The target is a putative acyl carrier protein from Actinomycetes.

Target sequence: MDDQIRNILAAYAKMPTDVFALSEDEDLYERGLTSHASVNVMLAIEDEFSIEFPDELLKKATFATISRLVAVVSDLTGKAIA

Starting antibody Fv, numbered sequentially along each chain: VH: QVQLQESGPGLVKPSETLSLTCTVSGFSVTYARFHWVRQAPGKGLEWLGVIMASRYTNYNTPFTSRLTISVDTSKNQFSLKLSSVTAADTAVYYCARVEFGGNTHWGQGTLVTVSS VL: EIVLTQSPDFQSVTPKEKVTITCRASQSRGNRLHWYQQKPDQSPKLLIKHISQSVSGIPSRFSGSGSGTDFTLTINSLEAEDAATYYCQQSLMGRWTFGQGTKLEIK

Modelled complex:
């Protein structure tokens, strides 16, 4: 799942940094993720993992780190499978 | 229960701006994704666009120069403005919301006629 | 851009029969393919989401199937109340496209 998230960030985040070189706890907004790009990342994640983010998770904190994204998406895909 | 209701003038003159409001109850517009869809009489459904909590908008290609979708959180409403209308813009206009799990909620629709 | 083509455009059917409606996408949509029912003067109603997932309150006679670019809505035992227009819809990257619709009438 971490690799899938990094692939999506590489394709949609438009960051000046090599996403595969980032630690999972690094703040993505400090590394160049914009609010506009984060929406496209969110949409791409929804499509890749066949989920919809709950409205309360559509906030900056959800997209702040790779580890947070992986945790949220893992939880949502577990609910969708169940 | 989440409810959506479209409102606005039923008649708009050609070349003017069509303006509609979707009033949302049972849910805050601050956190939501809202779509506008229209249907000309006797025709199919046509997607117009979406607005998201970050105020991100995405419009169907034929409408990008004429369409504006916006949100007013103080009134719990979101709005559509379509400029330079013609008779081809006569339709029933629906607002809709997508929730977690992919279920959708739709307003009842409001007819807008473009006529001199 | 993306086109959804439904077949047939119109079908007149007898109650209790099995009905199939097809939707072909010009490009793959993953599981972002859904089905709606619309009765005259009513809003569209979601019947099937994500190809084949059931929706609460929808009769079990409605089912969906398919993959890739080819999708099917099935009504296993048609009821008179099922007379309506049916649309397929895709939602990839937050953009919506509807098929042209299939009108079902009861004989």
């Amino acid at each position: 799942m971490d690799d899938q998230i990094r692939n999506i960030l590489a394709a949609y985040a438009k960051m000046p940094t090599d996403v595969f070189a980032l630690s999972e706890d690094e703040d993505l907004y400090e590394r160049g993720l914009t609010s506009h790009a984060s929406v496209n990342v969110m949409l791409a994640i929804e499509d890749e993992f066949s989920i919809e983010f709950p409205d309360e998770l559509l906030k900056k904190a959800t997209f702040a780190t790779i580890s947070r994204l992986v945790a949220v998406v893992s939880d949502l895909t577990g609910k969708a499978i169940a | 229960q989440v409810q959506l209701q479209e409102s606005g003038p039923g008649l708009v003159k050609p070349s003017e701006t069509l303006s509609l409001t979707c009033t949302v109850s049972g849910f805050s517009v601050t956190y939501a994704r809202f779509h506008w869809v229209r249907q000309a009489p006797g025709k199919g459904l046509e997607w117009l666009g979406v607005i998201m909590a970050s105020r991100y908008t995405n419009y169907n290609t034929p409408f990008t120069s004429r369409l504006t979708i916006s949100v007013d959180t103080s009134k719990n409403q979101f709005s559509l403005k379509l400029s330079s209308v013609t008779a081809a813009d006569t339709a029933v206009y629906y607002c809709a919301r997508v929730e977690f799990g992919g279920n959708t909620h739709w307003g009842q629709g409001t007819l807008v006629t473009v006529s001199s | 851009e993306i086109v959804l083509t439904q077949s047939p455009d119109f079908q007149s059917v007898t109650p209790k029969e099995k009905v199939t409606i097809t939707c072909r996408a010009s490009q793959s949509r993953g599981n972002r393919l859904h089905w709606y029912q619309q009765k005259p003067d009513q809003s569209p109603k979601l019947l099937i989401k994500h190809i084949s997932q059931s929706v609460s309150g929808i009769p079990s006679r409605f089912s969906g199937s398919g993959s890739g670019t080819d999708f099917t809505l099935t009504i296993n035992s048609l009821e008179a109340e099922d007379a309506a227009t049916y649309y397929c819809q895709q939602s990839l990257m937050g953009r919506w496209t509807f098929g042209q619709g299939t009108k079902l009438e009861i004989k």

None of these binders has been made or tested; their structures and binding effects are all predictions.

What does H:R33->S do in CDR-H1? It is predicted to diminish binding sharply. The arginine forms a salt bridge with target E46 (target residues carry no prefix, while H: and L: mark the binder's heavy and light chains). Serine is short and uncharged, so losing that bridge is a likely cause, though the candidate cannot be placed reliably on the target.

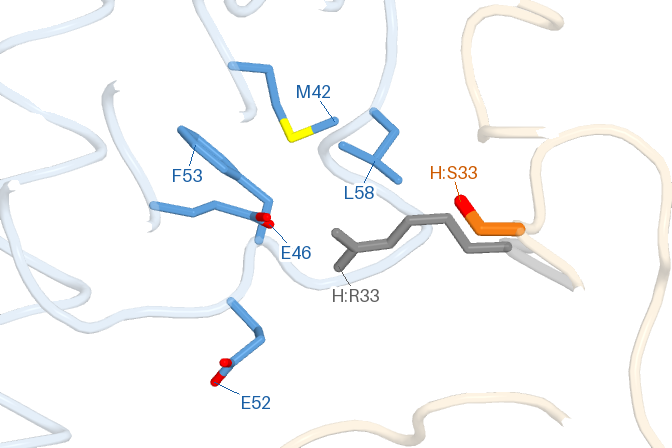
H:R33->S is laid onto the earlier design's pose near E46 and F53, with the old side chain gray, the new one orange and target residues blue. Each close-up shows one of several predicted models, with close polar atoms joined by dashes; the text counts only contacts that most of the models share.

How does L:L92->R fare in CDR-L3? Predicted binding is greatly diminished relative to the reference, the best design so far and still the starting one. Leucine rests against D47. Arginine might seem a natural partner for an aspartate, but no dependable binding arrangement emerges, and the contacts leave the cause open.

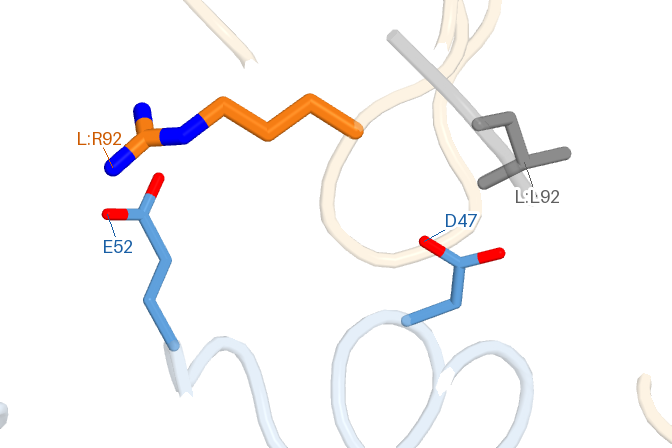
L:L92->R is shown with target D47 and E52.

What happens with H:Y56->L in CDR-H2? Predicted binding holds steady, and the reference stays. Tyrosine lies against H36 and V39; leucine meets S35 and V39, while H:M52 also picks up V39. A sizeable nonpolar side chain appears able to stand in for the ring on this helix.

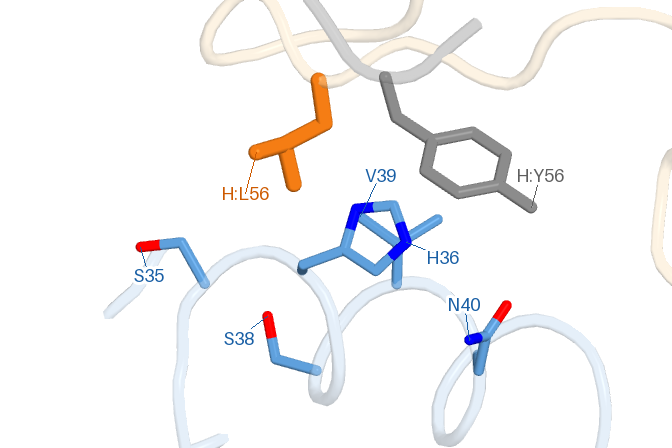
H:Y56->L appears beside target S35, H36 and V39.

And H:Y56->T at the same position? This substitution is predicted to diminish binding severely. The modelled complex is too uncertain to show what becomes of the H36 and V39 contacts. Since leucine is tolerated, threonine may be too short or too polar to cover the patch.

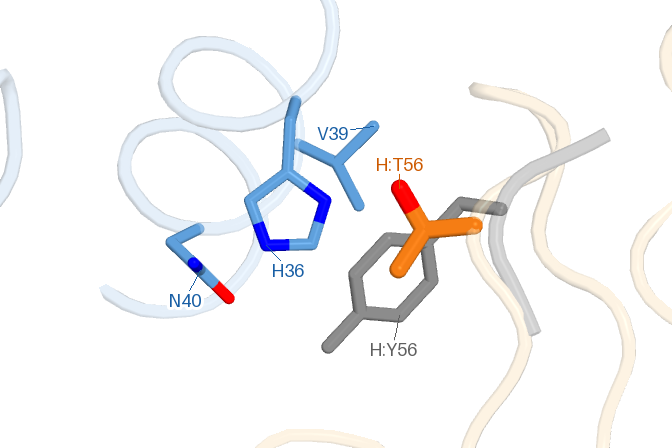
H:Y56->T is laid onto the earlier design's pose near target H36, V39 and N40.

Does L:R32->K in CDR-L1 change anything? Binding is predicted to stay about level. Arginine forms salt bridges with D47 and E52 and hydrogen bonds to the backbone of E46 and I51. Lysine keeps the E52 bridge and the I51 bond while lying against E46, D47 and S50, which suggests that either long, positive side chain suits this acidic patch. The reference keeps arginine.

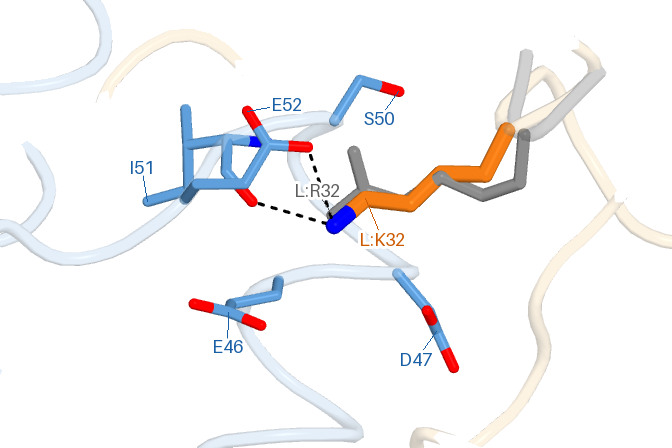
L:R32->K is drawn with target E46, D47, I51 and E52.

What comes of H:Y31->N in CDR-H1? It is predicted to boost binding, and the candidate becomes the reference. Tyrosine contacts D55, whereas asparagine contacts both D55 and L58. The smaller polar side chain may settle more easily against this part of the target.

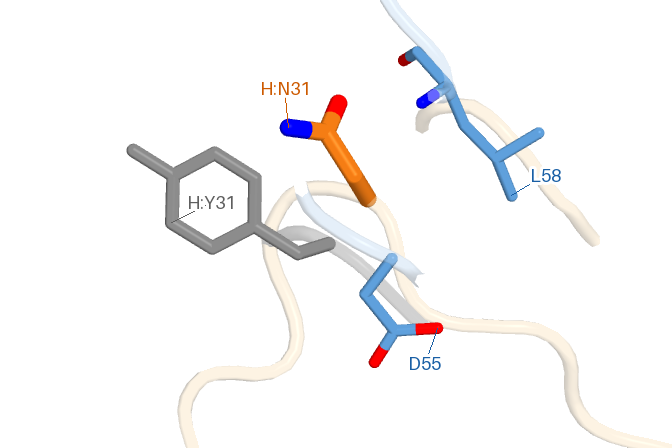
H:Y31->N sits beside target D55 and L58.

Where does H:F100->G in CDR-H3 lead? To a predicted boost in binding, so it is carried forward with H:N31. Phenylalanine leans on P54 and L76, while glycine only grazes E52, F53 and P54. Neighbouring H:G101 gains a backbone-to-backbone hydrogen bond with E52, and L:R32 loses its bond to the E46 backbone. Removing the ring may let the loop sit more comfortably, even at the cost of nonpolar contact.

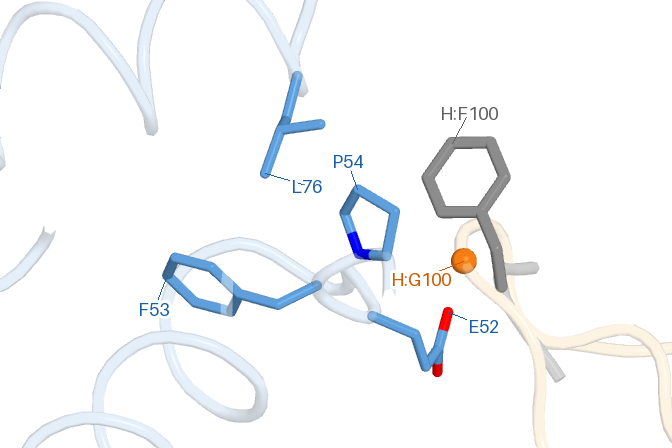
H:F100->G is shown with target E52, F53, P54 and L76.

How about H:M52->I in CDR-H2? The substitution is predicted to boost binding and joins the reference. Methionine touches V39 and L43; isoleucine keeps both and adds M42. Elsewhere, H:N31 reaches K59, while H:R33 and H:R55 gain hydrogen bonds to the backbone of F53 and S35, respectively. The stiffer, branched side chain plausibly fits this hydrophobic helix face better and helps seat the surrounding loops.

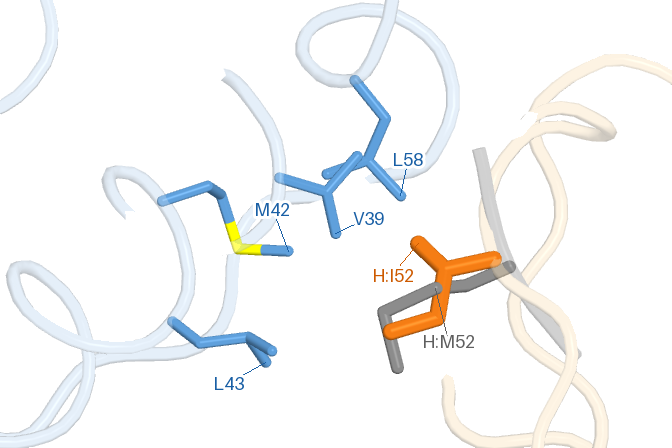
H:M52->I appears with target V39, M42 and L43.

What does L:R32->K do in this updated reference? Again, predicted binding hardly moves, and arginine stays. Lysine preserves the E52 salt bridge and the bonds to the E46 and I51 backbone but gives up the D47 bridge, while L:M93 gains contact with N40. The bridge to D47 therefore looks dispensable.

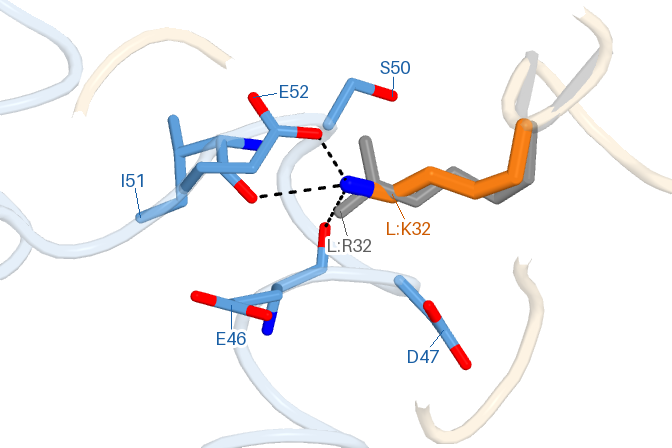
L:R32->K is seen among target E46, D47, I51 and E52.

What is the effect of H:G100->R? Binding is expected to remain much the same, so glycine is retained. Arginine rests on P54, which glycine only brushes, and H:R33 gains M42. However, H:G101 and H:G102 lose their backbone hydrogen bonds with E52, and H:N31 loses K59. Since a large residue is tolerated, the earlier gain may owe more to removing phenylalanine than to glycine itself or the H:G101 bond.

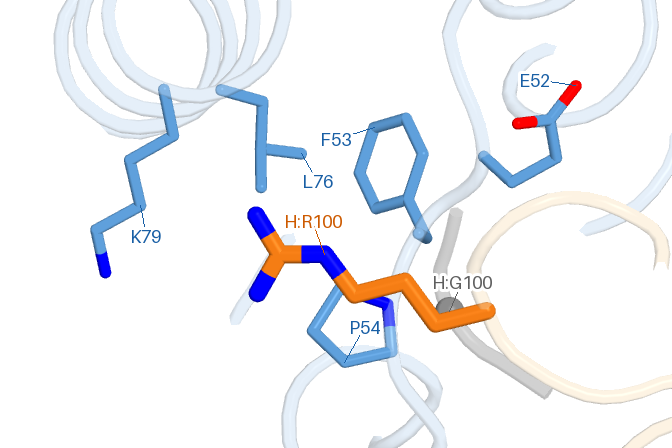
H:G100->R is drawn near target E52, P54, L76 and K79.

How does H:Y56->V compare? It is predicted to diminish binding. In this reference, tyrosine spans H36, V39, N40 and L43 and hydrogen-bonds to N40; valine reaches only H36 and V39. Nearby, H:R55 trades its backbone bond and packing at S35 for a bond to that side chain. Taken with leucine and threonine on the starting design, this suggests the position needs more reach than a short, beta-branched residue offers.

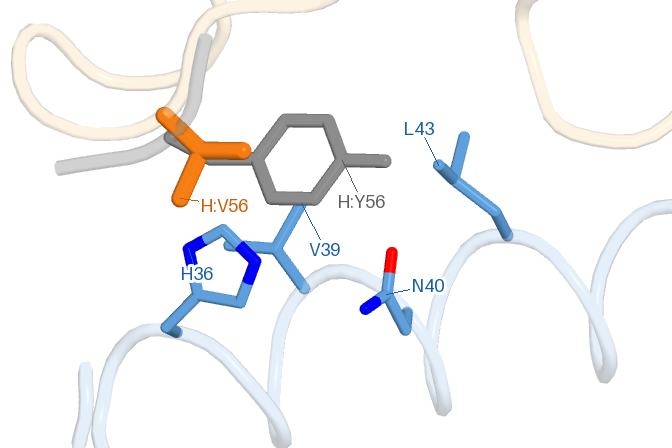
H:Y56->V is shown with target H36, V39, N40 and L43.

Does H:A32->V in CDR-H1 make a difference? Essentially none is predicted, and alanine stays. Alanine skims D55, and valine only skims D55 and L58. H:N31 and H:R33 gain contact with L58, but the H:G101 bond to E52 goes, as does the packing of L:R32 against E46. These shifts may offset one another.

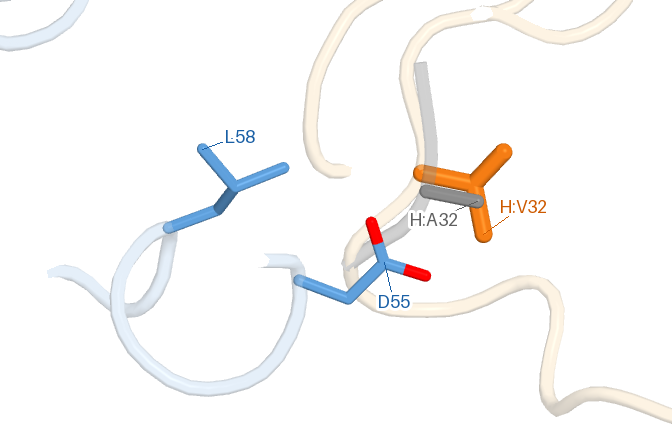
H:A32->V appears next to target D55 and L58.

What follows from H:R33->Y? Predicted binding is diminished. Tyrosine lies against M42 and L43 but gives up arginine's salt bridge with E46 and its hydrogen bond to the F53 backbone. L:R32 picks up a bridge to E46 while losing its bonds to the E46 and I51 backbone. Nonpolar contact seems an incomplete replacement for the polar interactions of H:R33.

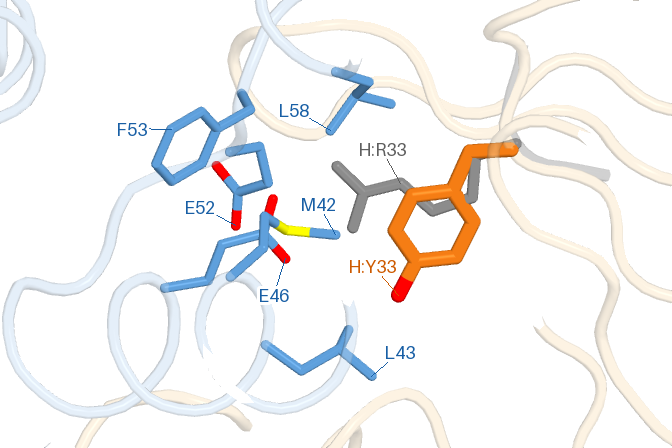
H:R33->Y is drawn with target M42, L43, E46 and F53.

And what of H:A32->R? The candidate is predicted to bind about as well as the reference and is not carried forward. Arginine turns alanine's faint contact with D55 into a salt bridge, but the H:G101 bond to E52, the L:N31 bond to S50 and the H:N31 contact with K59 disappear. Because H:R97 already pairs with D55, another positive charge may have little to add.

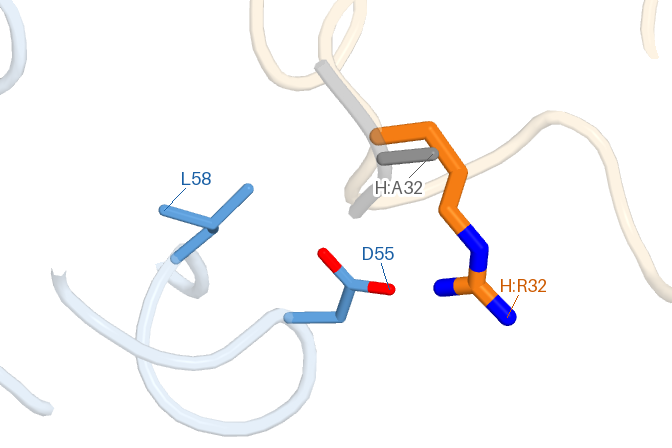
H:A32->R is shown beside target D55 and L58.

How does L:H50->Y play out in CDR-L2? It leaves predicted binding roughly unchanged, and histidine remains. Both residues hydrogen-bond to E52, and tyrosine also presses against it. H:R33 gains M42 and L58, but H:G101 and H:G102 lose their bonds with E52, and L:N31 its bond with S50. The larger ring appears to redistribute contacts without a net benefit.

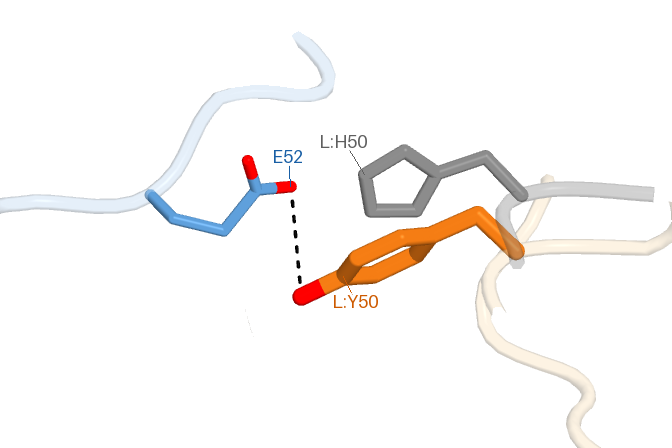
L:H50->Y appears with target E52.

What does H:R33->N bring? It is predicted to diminish binding by a wide margin. Asparagine makes only glancing contact with L58, and the links to E46 and F53 are gone. H:R55 also lets go of S35, and H:N31 of K59. As with serine and tyrosine, the likely problem is the loss of a positive charge long enough to reach E46.

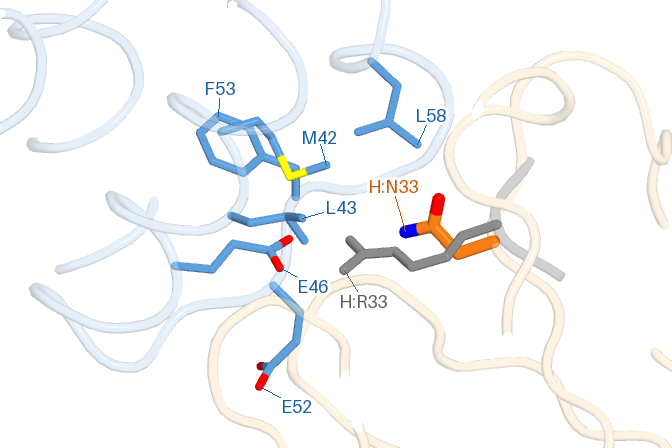
H:R33->N is seen with target E46, F53 and L58.

The best design overall carries H:Y31->N + H:M52->I + H:F100->G, which together are predicted to boost binding greatly over the start, with a confidently modelled interface.

Its sequence: VH: QVQLQESGPGLVKPSETLSLTCTVSGFSVTNARFHWVRQAPGKGLEWLGVIIASRYTNYNTPFTSRLTISVDTSKNQFSLKLSSVTAADTAVYYCARVEGGGNTHWGQGTLVTVSS VL: EIVLTQSPDFQSVTPKEKVTITCRASQSRGNRLHWYQQKPDQSPKLLIKHISQSVSGIPSRFSGSGSGTDFTLTINSLEAEDAATYYCQQSLMGRWTFGQGTKLEIK

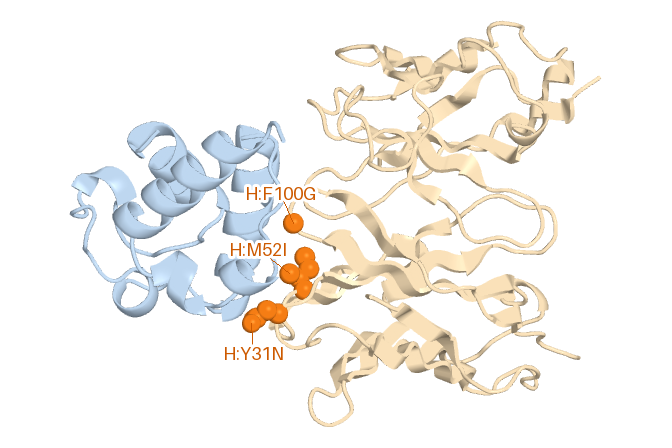
The whole final complex shows the target in pale blue and the binder in pale orange, with H:Y31->N + H:M52->I + H:F100->G as orange spheres.

So what does this target want from a binder? The predictions favor long, positive side chains facing its acidic residues: above all H:R33 at E46, along with arginine or lysine at L:32 for E52. H:R97 pairs with D55 in the model, though no candidate varies it. Along the helix bearing V39, M42 and L43, they favor hydrophobic cover, with isoleucine at H:52 and tyrosine at H:56, where leucine also serves in the starting design. They prefer asparagine to tyrosine at H:31, glycine or arginine to phenylalanine at H:100, and leucine at L:92 beside D47.

The substitutions tried at H:32 and L:50 bring no predicted advantage. The things to avoid, by these predictions, are replacing H:R33, putting a short, beta-branched residue at H:56, and placing arginine at L:92, however inviting the nearby negative charge looks.